# Mutations in a minibinder against a Bacteroidales family 2 glycosyltransferase

The binder covers an exposed strand edge and the adjoining hydrophobic surface, bordered by helices and polar loops, on a glycosyltransferase family 2 protein from Bacteroidales. The target sequence may represent one domain of that protein. All structures and effects described here come from computational prediction, with no binding measured.

Target sequence: MNMRQPLVSINITTYNSSKFIIETLESAKMQTYQNIELIVSDDSSVDNTVELCRKWIEKNRERFVRCKVITVEKNTGIAANCNRAMNASNGEWIKELAGDDIFLPNCVEDNINYVMAHPEINILFSNMIHFNDTFCQQNIVNNATLHKKLNIFSLWVQKDN

Starting binder, 70 residues: GESYYMKFKSEEDAFLAIRKLLPDISEDQAMRVIKRLKKNNGKLKVAVLYPDKDGKEREIIIDIELDDDN

Predicted structure:
């Protein structure tokens, strides 16, 4: 059976993320799912985060259906930054992550397969370590070289039009 | 899979309950759930996939209603 491959927006919110942003971008590139647009929304970084993102995208844009970098003059906070990325997204489904998160290569494919099989679901939280406090001790070890967590807590939002 | 049904009379109650039930989500993520709940006419289904202590993936469906008269 053929399964539809909806467009997925990977929305990366950044603020002074220069230390880890390349690894975050690489994890988006390495996804097994192909129909991806990449949105980077920067909340007025003062380091070279935006320069790194633009250079990386210039070299890698063919991996994605579309790429966009959004910048603002003043820091507005994470909620406003996330909303700007959401508003710029064309994807049927949105994956949000911070500019110092990484995610496993099969993340998009597995989660899209789930939501396509469950059309009533509008929001997916996947790979959660803690659900109710009684489950809270399952830890994925931070990558010691990066001090980044594997993105074990994914928010997927179906875009409403 | 497990199912939960939650009904609230206010956004604030829904927000606090979601944060308590899903302690790993951020405040911004909880607000996004509330915004979608309102746009979805006060009804929303959320799927939560998490590993159990043995690493096996479990599924929970949370059926949320907001009965906001205003």
């Amino acid at each position: 059976m053929n399964m539809r491959q909806p467009l997925v927006s990977i929305n990366i919110t950044t603020y002074n993320s220069s230390k880890f942003i390349i690894e975050t971008l690489e994890s988006a590139k390495m996804q097994t799912y192909q129909n991806i647009e990449l949105i980077v929304s920067d909340d007025s970084s003062v380091d070279n985060t935006v320069e790194l993102c633009r250079k990386w995208i210039e070299k890698n844009r063919e991996r994605f259906v579309r790429c966009k970098v959004i910048t603002v003059e003043k820091n507005t906070g994470i909620a406003a930054n996330c909303n700007r990325a959401m508003n710029a997204s064309n994807g049927e489904w949105i994956k949000e992550l911070a500019g110092d998160d990484i995610f496993l290569p099969n993340c998009v494919e597995d989660n899209i397969n789930y939501v396509m099989a469950h059309p009533e679901i509008n929001i997916l939280f996947s790979n959660m370590i803690h659900f109710n406090d009684t489950f809270c001790q399952q830890n994925i070890v931070n990558n010691a070289t990066l001090h980044k967590k594997l993105n074990i807590f994914s928010l997927w939002v179906q875009k409403d039009n | 899979g497990e199912s939960y049904y939650m009904k609230f009379k206010s956004e604030e109650d829904a927000f606090l309950a979601i944060r308590k039930l899903l302690p790993d989500i951020s405040e911004d993520q909880a607000m996004r759930v509330i915004k979608r709940l309102k746009k979805n006419n006060g009804k929303l289904k959320v799927a939560v996939l998490y590993p159990d202590k043995d690493g096996k993936e479990r599924e929970i469906i949370i059926d949320i209603e907001l009965d906001d008269d205003n």

At the start, the binder's second strand pairs through its backbone with the target strand containing Ile123 and Phe125. Its second helix lies across the same side chains and extends toward target Ile78 and Ala79. Each trial mutates the best design so far, called the reference, and is compared with it.

## Trial 1: arginine 32 to methionine

After mutation of arginine 32 to methionine, the predicted affinity for the target is about the same. In the binder's second helix, Arg32 forms a hydrogen bond with target Asn83 and a salt bridge with Glu96, and rests against Met86, Leu155 and Val157. Methionine retains only the Leu155 contact. The arginine's polar bonds thus seem dispensable here, perhaps because they barely repay the cost of shedding water. The reference is unchanged.

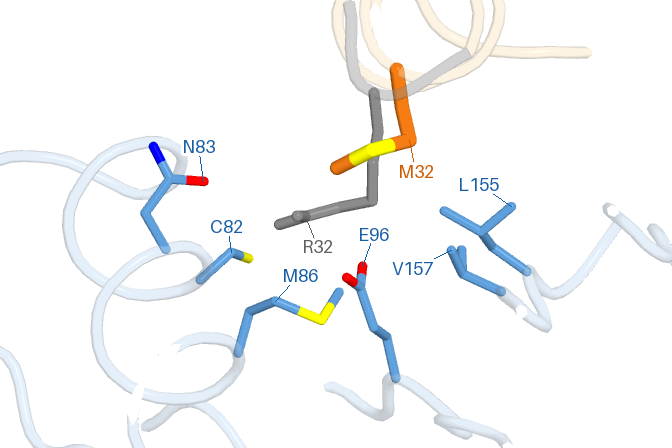
Arginine 32 to methionine near target Asn83, Glu96 and Leu155, with the old side chain gray, the new one orange and target residues blue. Dashes in these pictures mark polar contacts in a single prediction; the text follows the consensus of the predictions, so the two can differ.

## Trial 2: lysine 53 to leucine

In the presence of the lysine 53 to leucine mutation, modelled binding appears essentially unaffected. Neither side chain makes a lasting target contact from this binder loop, so the added hydrophobic group probably has nothing to bury itself against. Lysine is kept.

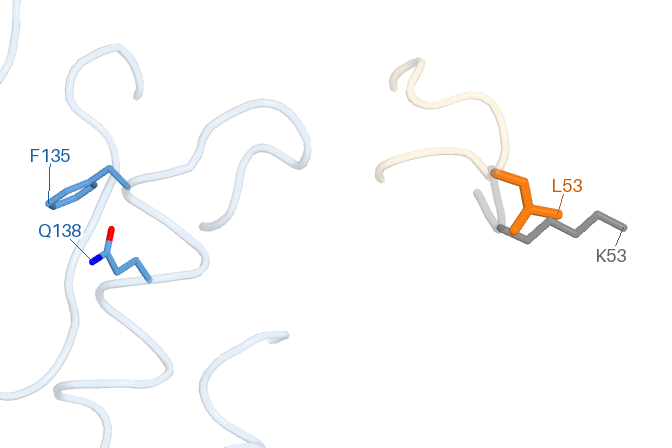
Lysine 53 to leucine, shown with target Phe135 and Gln138.

## Trial 3: isoleucine 25 to serine

When the isoleucine 25 to serine mutation is introduced into the reference, predicted binding declines. Binder Ile25, in the loop before the second helix, lies against target Phe125 and Phe153. Serine only grazes Phe125, and is probably too small and polar to cover these aromatic rings. Isoleucine stays.

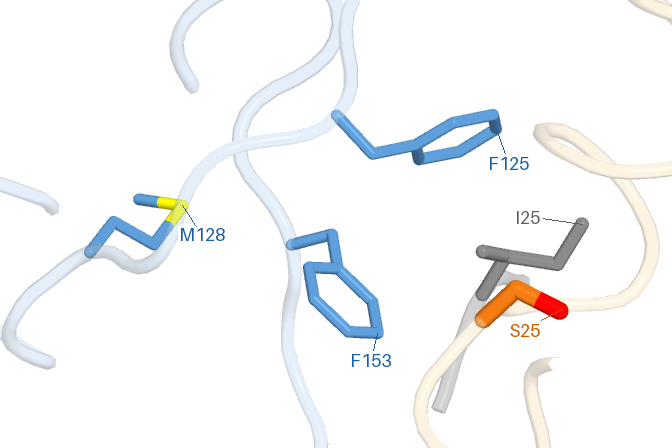
Isoleucine 25 to serine beside target Phe125, Met128 and Phe153.

## Trial 4: alanine 47 to tryptophan

After mutation of alanine 47 to tryptophan, the predicted affinity is much lower. Binder Ala47 sits in the paired strand, with its backbone bonded to target Ile123 and Phe125 and its methyl group against Tyr114 and Ile121. The tryptophan variant cannot be placed reliably on the target, so its contacts are unknown. A likely explanation is that the bulky indole cannot fit while the strands remain paired. Alanine is retained.

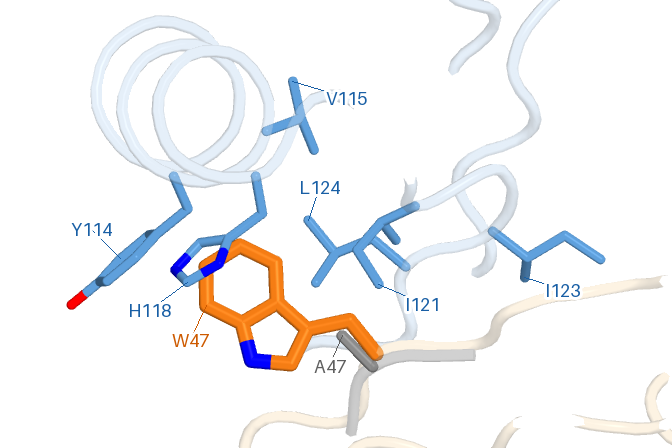
Alanine 47 to tryptophan among target Tyr114, Ile121, Ile123 and Leu124.

## Trial 5: aspartate 28 to arginine

In the presence of the aspartate 28 to arginine mutation, predicted binding appears enhanced. Asp28, in the binder's second helix, touches target Ile78 and Ala79. Arginine keeps these contacts, extends to Cys82 and forms a salt bridge with Glu96, while binder Lys39 gains a salt bridge with target Asp160. A long, positive side chain plausibly suits a site that offers a nonpolar wall and an acid beyond it. This design becomes the reference.

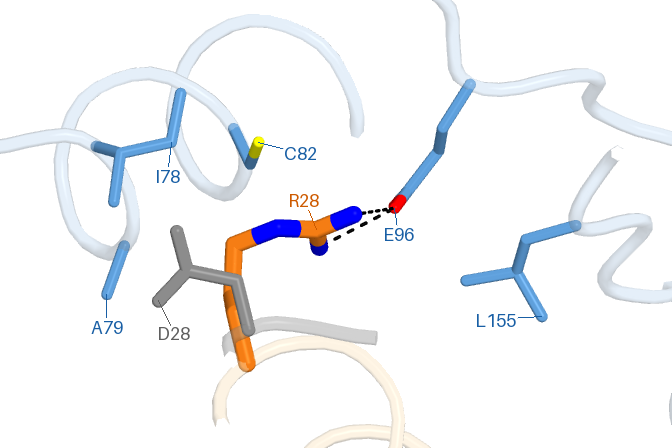
Aspartate 28 to arginine with target Ile78, Ala79, Cys82 and Glu96.

## Trial 6: arginine 28 to phenylalanine

When the arginine 28 to phenylalanine mutation is made in the new reference, computed binding declines. The ring contacts target Ala79 and Cys82, but the Ile78 contact and the Glu96 salt bridge are lost. Hydrophobic bulk apparently cannot replace them, and arginine stays.

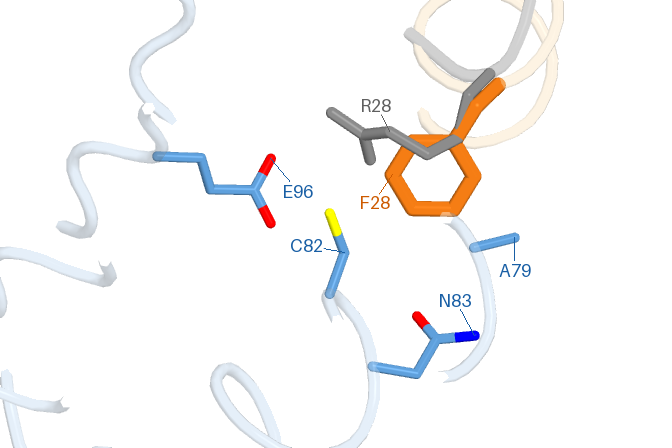
Arginine 28 to phenylalanine near target Ala79, Cys82 and Glu96, with the old binder superimposed on the new pose.

## Trial 7: arginine 28 to glutamine

After mutation of arginine 28 to glutamine, the expected affinity is lower. Of the arginine's target partners, only Cys82 remains. The shorter, neutral amide cannot form a salt bridge with Glu96, which may account for part of the loss. The mutation is dropped.

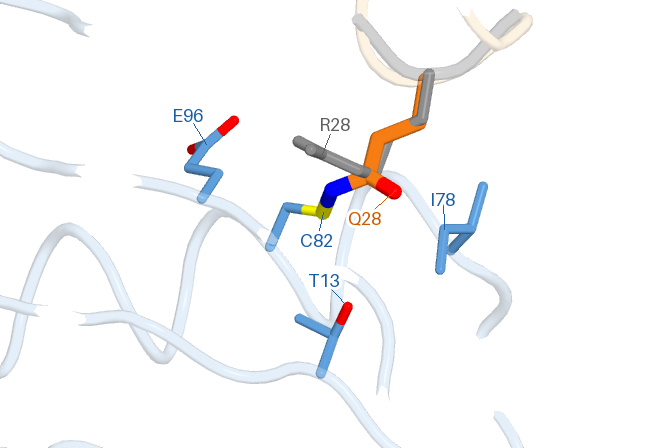
Arginine 28 to glutamine near target Ile78, Cys82 and Glu96, with the old binder overlaid on the new pose.

## Trial 8: glutamate 59 to asparagine

In the presence of the glutamate 59 to asparagine mutation, modelled binding appears diminished. From the binder's third strand, Glu59 both hydrogen bonds to target Tyr114 and lies against it. Asparagine preserves the bond but loses the packing, suggesting that glutamate's length, or perhaps its charge, also matters. Glutamate is kept.

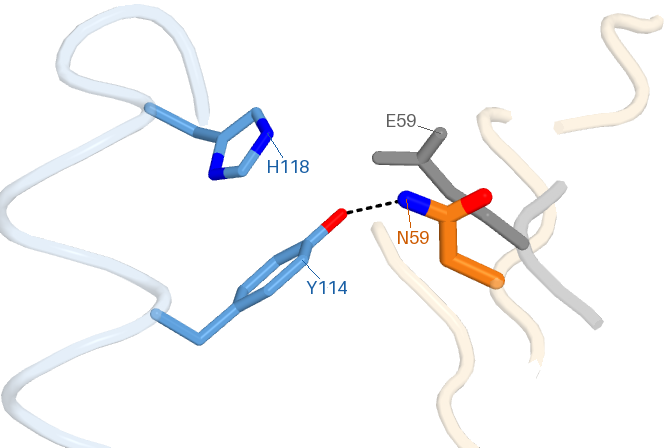
Glutamate 59 to asparagine beside target Tyr114 and His118.

## Trial 9: lysine 35 to leucine, valine 48 to tryptophan and leucine 49 to methionine

When lysine 35 to leucine, valine 48 to tryptophan and leucine 49 to methionine are introduced together, predicted binding declines. Binder position 35, in the second helix, has no persistent target contact with either residue. In the paired strand, Trp48 still meets target Phe125 but trades valine's Phe153 contact for a hydrogen bond to Asn127. Met49 keeps the backbone pairing and the contacts with target Tyr114 and Leu124, exchanging Ser126 for Met128. The individual effects cannot be separated, and none of the mutations is kept.

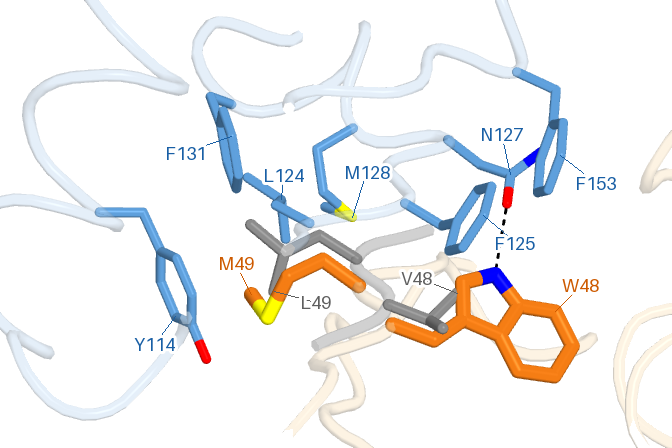
Leucine 49 to methionine and valine 48 to tryptophan with target Tyr114, Leu124, Phe125, Asn127 and Phe153.

## Trial 10: arginine 28 to lysine

After mutation of arginine 28 to lysine, the predicted affinity is much lower. Despite its charge, lysine makes no salt bridge with target Glu96 and touches only Ile78. Binder Arg36 and Asn40 also lose contact with target Asn122. Among the residues tried at position 28, only arginine engages Glu96, probably through its greater reach and broad guanidinium group. This does not readily explain why lysine costs more than the neutral replacements. Arginine stays.

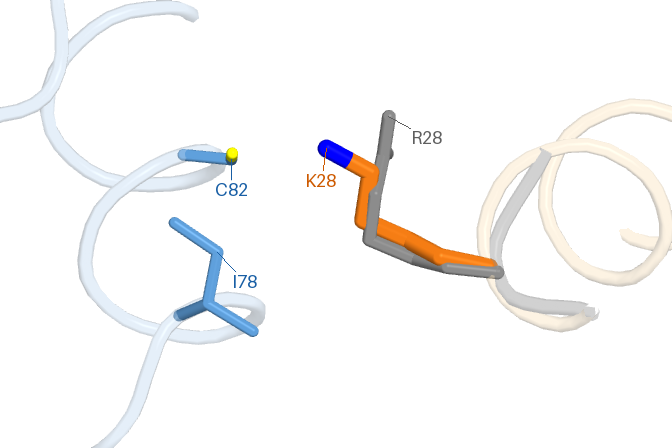
Arginine 28 to lysine near target Ile78 and Cys82, with the old binder superimposed on the new pose.

## Trial 11: arginine 36 to lysine

In the presence of the arginine 36 to lysine mutation, computed binding appears enhanced. Both residues reach from the binder's second helix to target Ile123 and hydrogen bond to the backbone of Gln158. Lysine gives up the Asn122 contact and turns simple contact with Asp160 into a salt bridge. Binder Lys45 also gains backbone bonds to target Asn122 and Ile123, although binder Asn40 loses its bond to Asn122. The slimmer side chain may fit the acid better and let the strands pair more fully. This design becomes the reference.

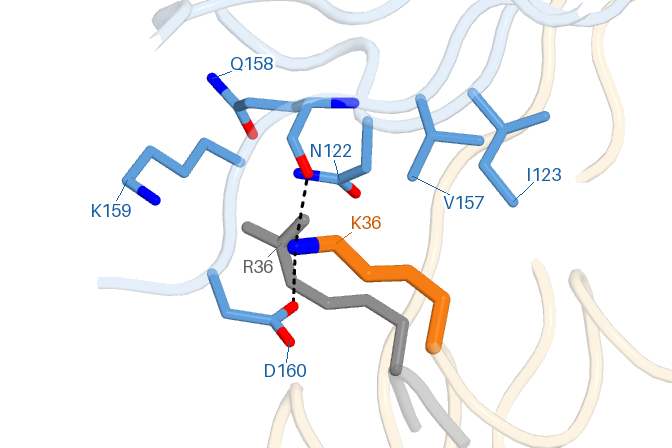
Arginine 36 to lysine with target Asn122, Ile123, Gln158 and Asp160.

## Trial 12: proline 51 to threonine

When the proline 51 to threonine mutation is introduced, predicted binding improves. In the loop after the binder's paired strand, Pro51 rests on target Asn127, which threonine only brushes. Neighboring binder Tyr50 gains a contact with target Phe153. Removing the proline ring may let the loop settle differently, but the contacts at position 51 do not explain the gain. Threonine is carried forward.

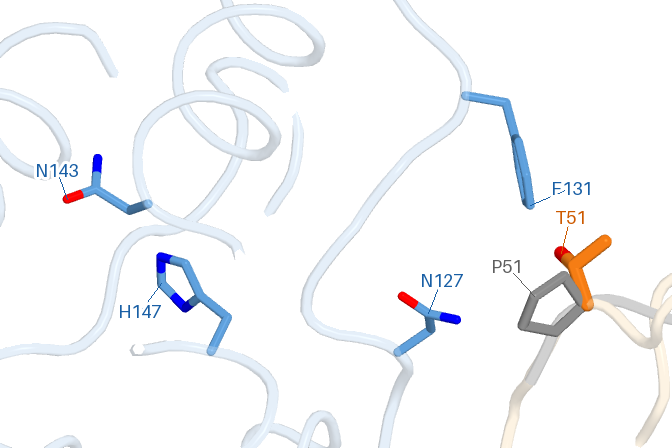
Proline 51 to threonine, shown with target Asn127, Phe131, Asn143 and His147.

## Trial 13: leucine 44 to glutamine

After mutation of leucine 44 to glutamine, the modelled affinity is much lower. Leu44, early in the binder's paired strand, lies against target Asn122 and Ile123. Glutamine keeps the Ile123 contact and hydrogen bonds to Asn122, but binder Lys45 loses its backbone bonds to that asparagine. The new polar bond seems to come at the expense of strand pairing, and leucine is retained.

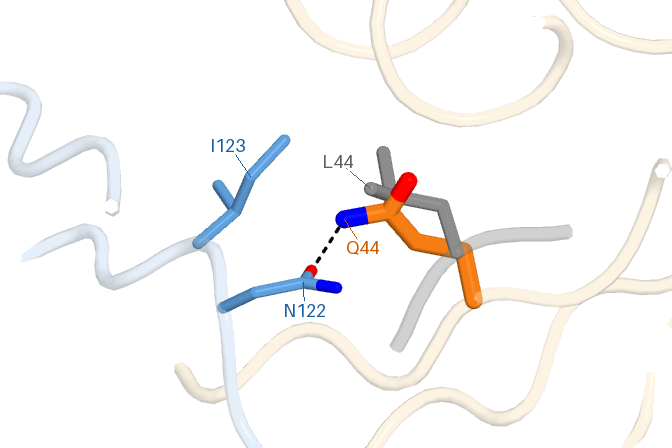
Leucine 44 to glutamine beside target Asn122 and Ile123.

## Trial 14: aspartate 24 to asparagine, valine 33 to isoleucine and valine 46 to methionine

In the presence of aspartate 24 to asparagine, valine 33 to isoleucine and valine 46 to methionine, predicted binding appears greatly diminished. Binder loop residue 24 keeps its contact with target Phe153. Helix residue 33 and strand residue 46 both stay against target Ile123 but lose Phe125, with Ile33 touching Leu155 instead. Binder Gln29 also loses Phe125 and its bond to the Phe153 backbone, and binder Val48 loses Phe153. The larger side chains may disrupt the fit around these rings, though no single mutation can be blamed. All three are discarded.

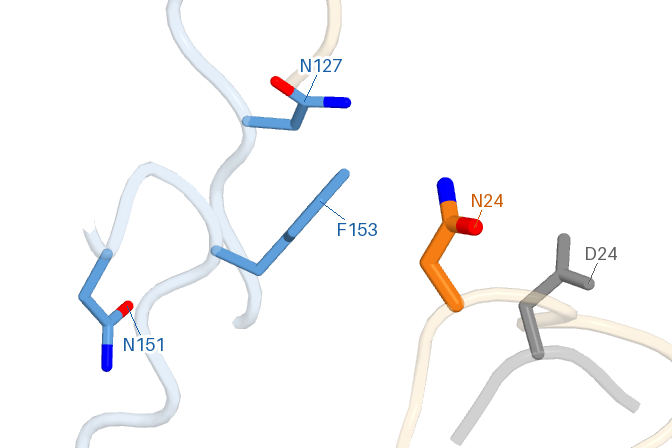
Aspartate 24 to asparagine near target Asn127, Asn151 and Phe153.

## Trial 15: glutamine 29 to asparagine

When the glutamine 29 to asparagine mutation is introduced, computed binding declines sharply. Gln29, in the binder's second helix, contacts target Phe125 and Leu155 and hydrogen bonds to the backbone of Phe153. Asparagine retains only Leu155, the binder shifts on the target, and binder Tyr50 leaves Phe153. With one methylene fewer, the amide probably cannot reach its backbone partner. Glutamine stays.

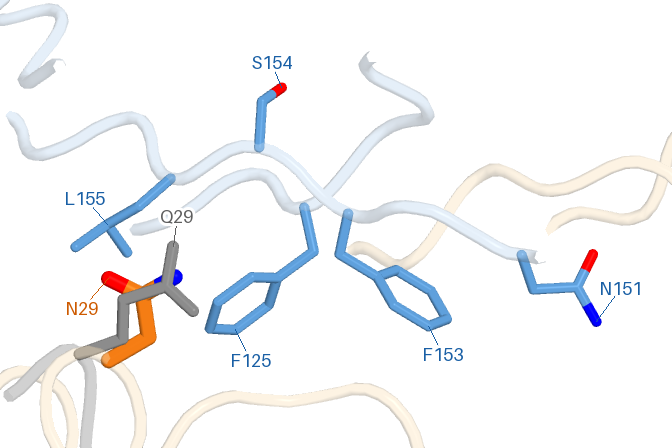
Glutamine 29 to asparagine with target Phe125, Phe153 and Leu155.

## Trial 16: leucine 49 to lysine

After mutation of leucine 49 to lysine, the predicted affinity is lower. Lysine preserves the strand's backbone bonds and the contacts with target Tyr114 and Leu124, and adds Ser126. Elsewhere, binder Arg28 gains target Ala79 and binder Leu44 loses target Ile123. These changes offer no clear explanation, although an unpaired charge may be costly on this largely nonpolar patch. Leucine is kept.

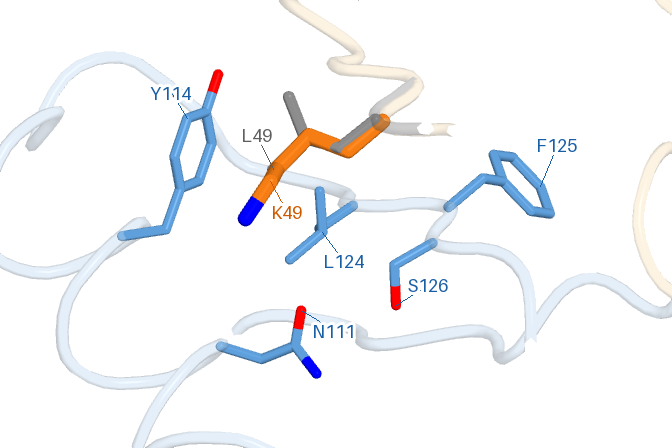
Leucine 49 to lysine beside target Tyr114, Leu124 and Ser126.

## Trial 17: arginine 32 to glutamine, lysine 45 to threonine and tyrosine 50 to proline

In the presence of arginine 32 to glutamine, lysine 45 to threonine and tyrosine 50 to proline, modelled binding appears enhanced. Binder Gln32 keeps the hydrogen bond to target Asn83 and the Leu155 contact, but gives up Met86, Val157 and Glu96, which binder Arg28 still engages. Thr45, a residue type that favors strands, preserves the lysine's contacts, and Pro50 stays against target Phe153.

Binder Thr51 now hydrogen bonds to target Asn127 and, through its backbone, to Asn151, while binder Leu49 loses its backbone bond to Asn127. Proline may help position this loop, but the gain can be assigned only to the set. All three mutations enter the reference.

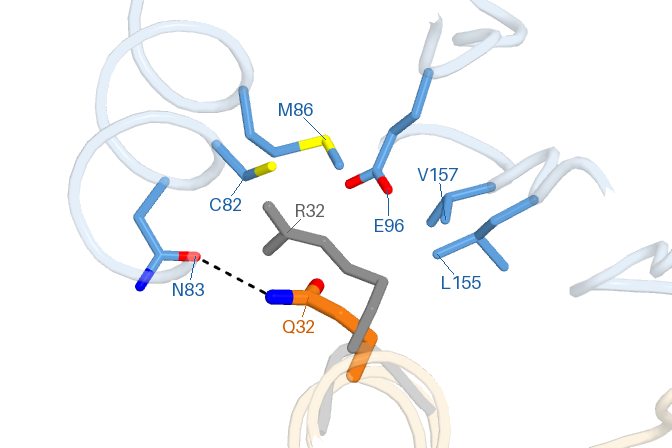
Arginine 32 to glutamine with target Asn83, Met86, Glu96, Leu155 and Val157.

## Trial 18: glutamine 29 to phenylalanine, valine 33 to leucine and lysine 36 to tyrosine

When glutamine 29 to phenylalanine, valine 33 to leucine and lysine 36 to tyrosine are introduced into the second helix, predicted binding declines. Binder Phe29 contacts target Phe125 and Leu155 but cannot hydrogen bond to the Phe153 backbone. Leu33 keeps valine's partners. Tyr36 lies against target Ile123 and Val157, without lysine's bonds to Gln158 and Asp160. Binder Arg28 also loses target Ala79 and Cys82, and binder Gln32 loses Asn83. Taken together, the extra nonpolar bulk seems a poor exchange for these polar bonds, and the set is dropped.

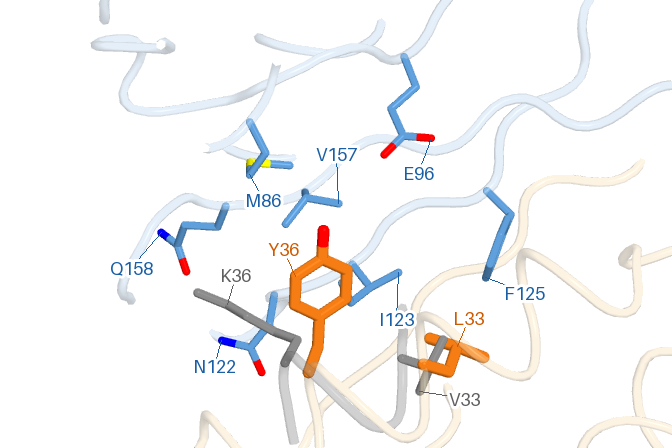
Lysine 36 to tyrosine and valine 33 to leucine with target Ile123, Phe125, Val157 and Gln158.

## Trial 19: lysine 36 to arginine, leucine 49 to isoleucine and lysine 53 to isoleucine

After mutation of lysine 36 to arginine, leucine 49 to isoleucine and lysine 53 to isoleucine, the predicted affinity is much lower. Binder Arg36 keeps the salt bridge with target Asp160 and touches Val157, but loses the bond to the Gln158 backbone. Ile49 retains leucine's contacts and regains a backbone bond to target Asn127. Ile53 lacks the lysine's faint contact with target Leu150. Elsewhere, binder Gln32, Ala47 and Thr51 lose their interactions with target Asn83, Tyr114 and Asn127, respectively. The result agrees with the preference for lysine in trial 11 but does not isolate it. The reference is unchanged.

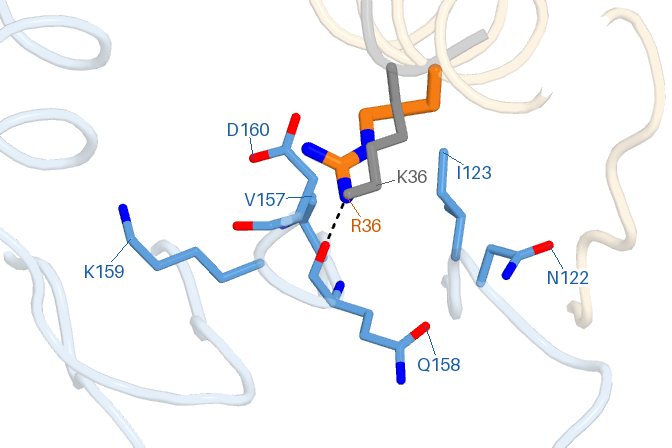
Lysine 36 to arginine with target Ile123, Val157, Gln158 and Asp160.

## The resulting design and what the predictions favor

The best design overall comes from trial 17 and differs from the start at Arg28, Gln32, Lys36, Thr45, Pro50 and Thr51. It is predicted to bind far better than the starting binder, and its interface is modelled with confidence.

Final binder: GESYYMKFKSEEDAFLAIRKLLPDISERQAMQVIKKLKKNNGKLTVAVLPTDKDGKEREIIIDIELDDDN

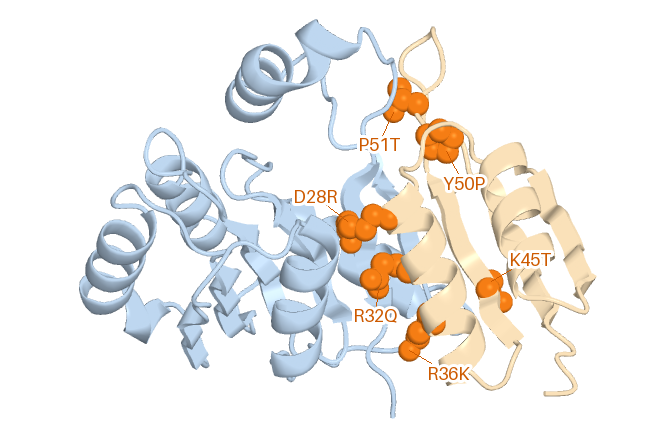
The whole final complex, with the target pale blue, the binder pale orange and side chains that differ from the start as orange spheres.

The predictions favor a binder strand, residues 44 to 49, paired with the target from Asn122 to Phe125. They prefer leucine at binder positions 44 and 49 and a small residue at 47, facing target Tyr114 and Ile121. Compact aliphatic side chains, binder Ile25, Val33, Val46 and Val48, cover target Phe125 and its surroundings, although the valines are tested only in combinations.

Around this core, the favored polar side chains have a particular reach. Binder Arg28 engages target Glu96, Gln29 the Phe153 backbone, Lys36 both Asp160 and the Gln158 backbone, and Glu59 the side chain of Tyr114. Threonine is preferred to proline at binder position 51, while positions 32 and 53 tolerate the single substitutions tried.

The predictions disfavor a bulky residue at binder position 47, the polar replacements tried at 25, 44 and 49, and shorter side chains at 29 and 59. They also caution against treating arginine and lysine as interchangeable, since arginine is favored at position 28 and lysine at 36.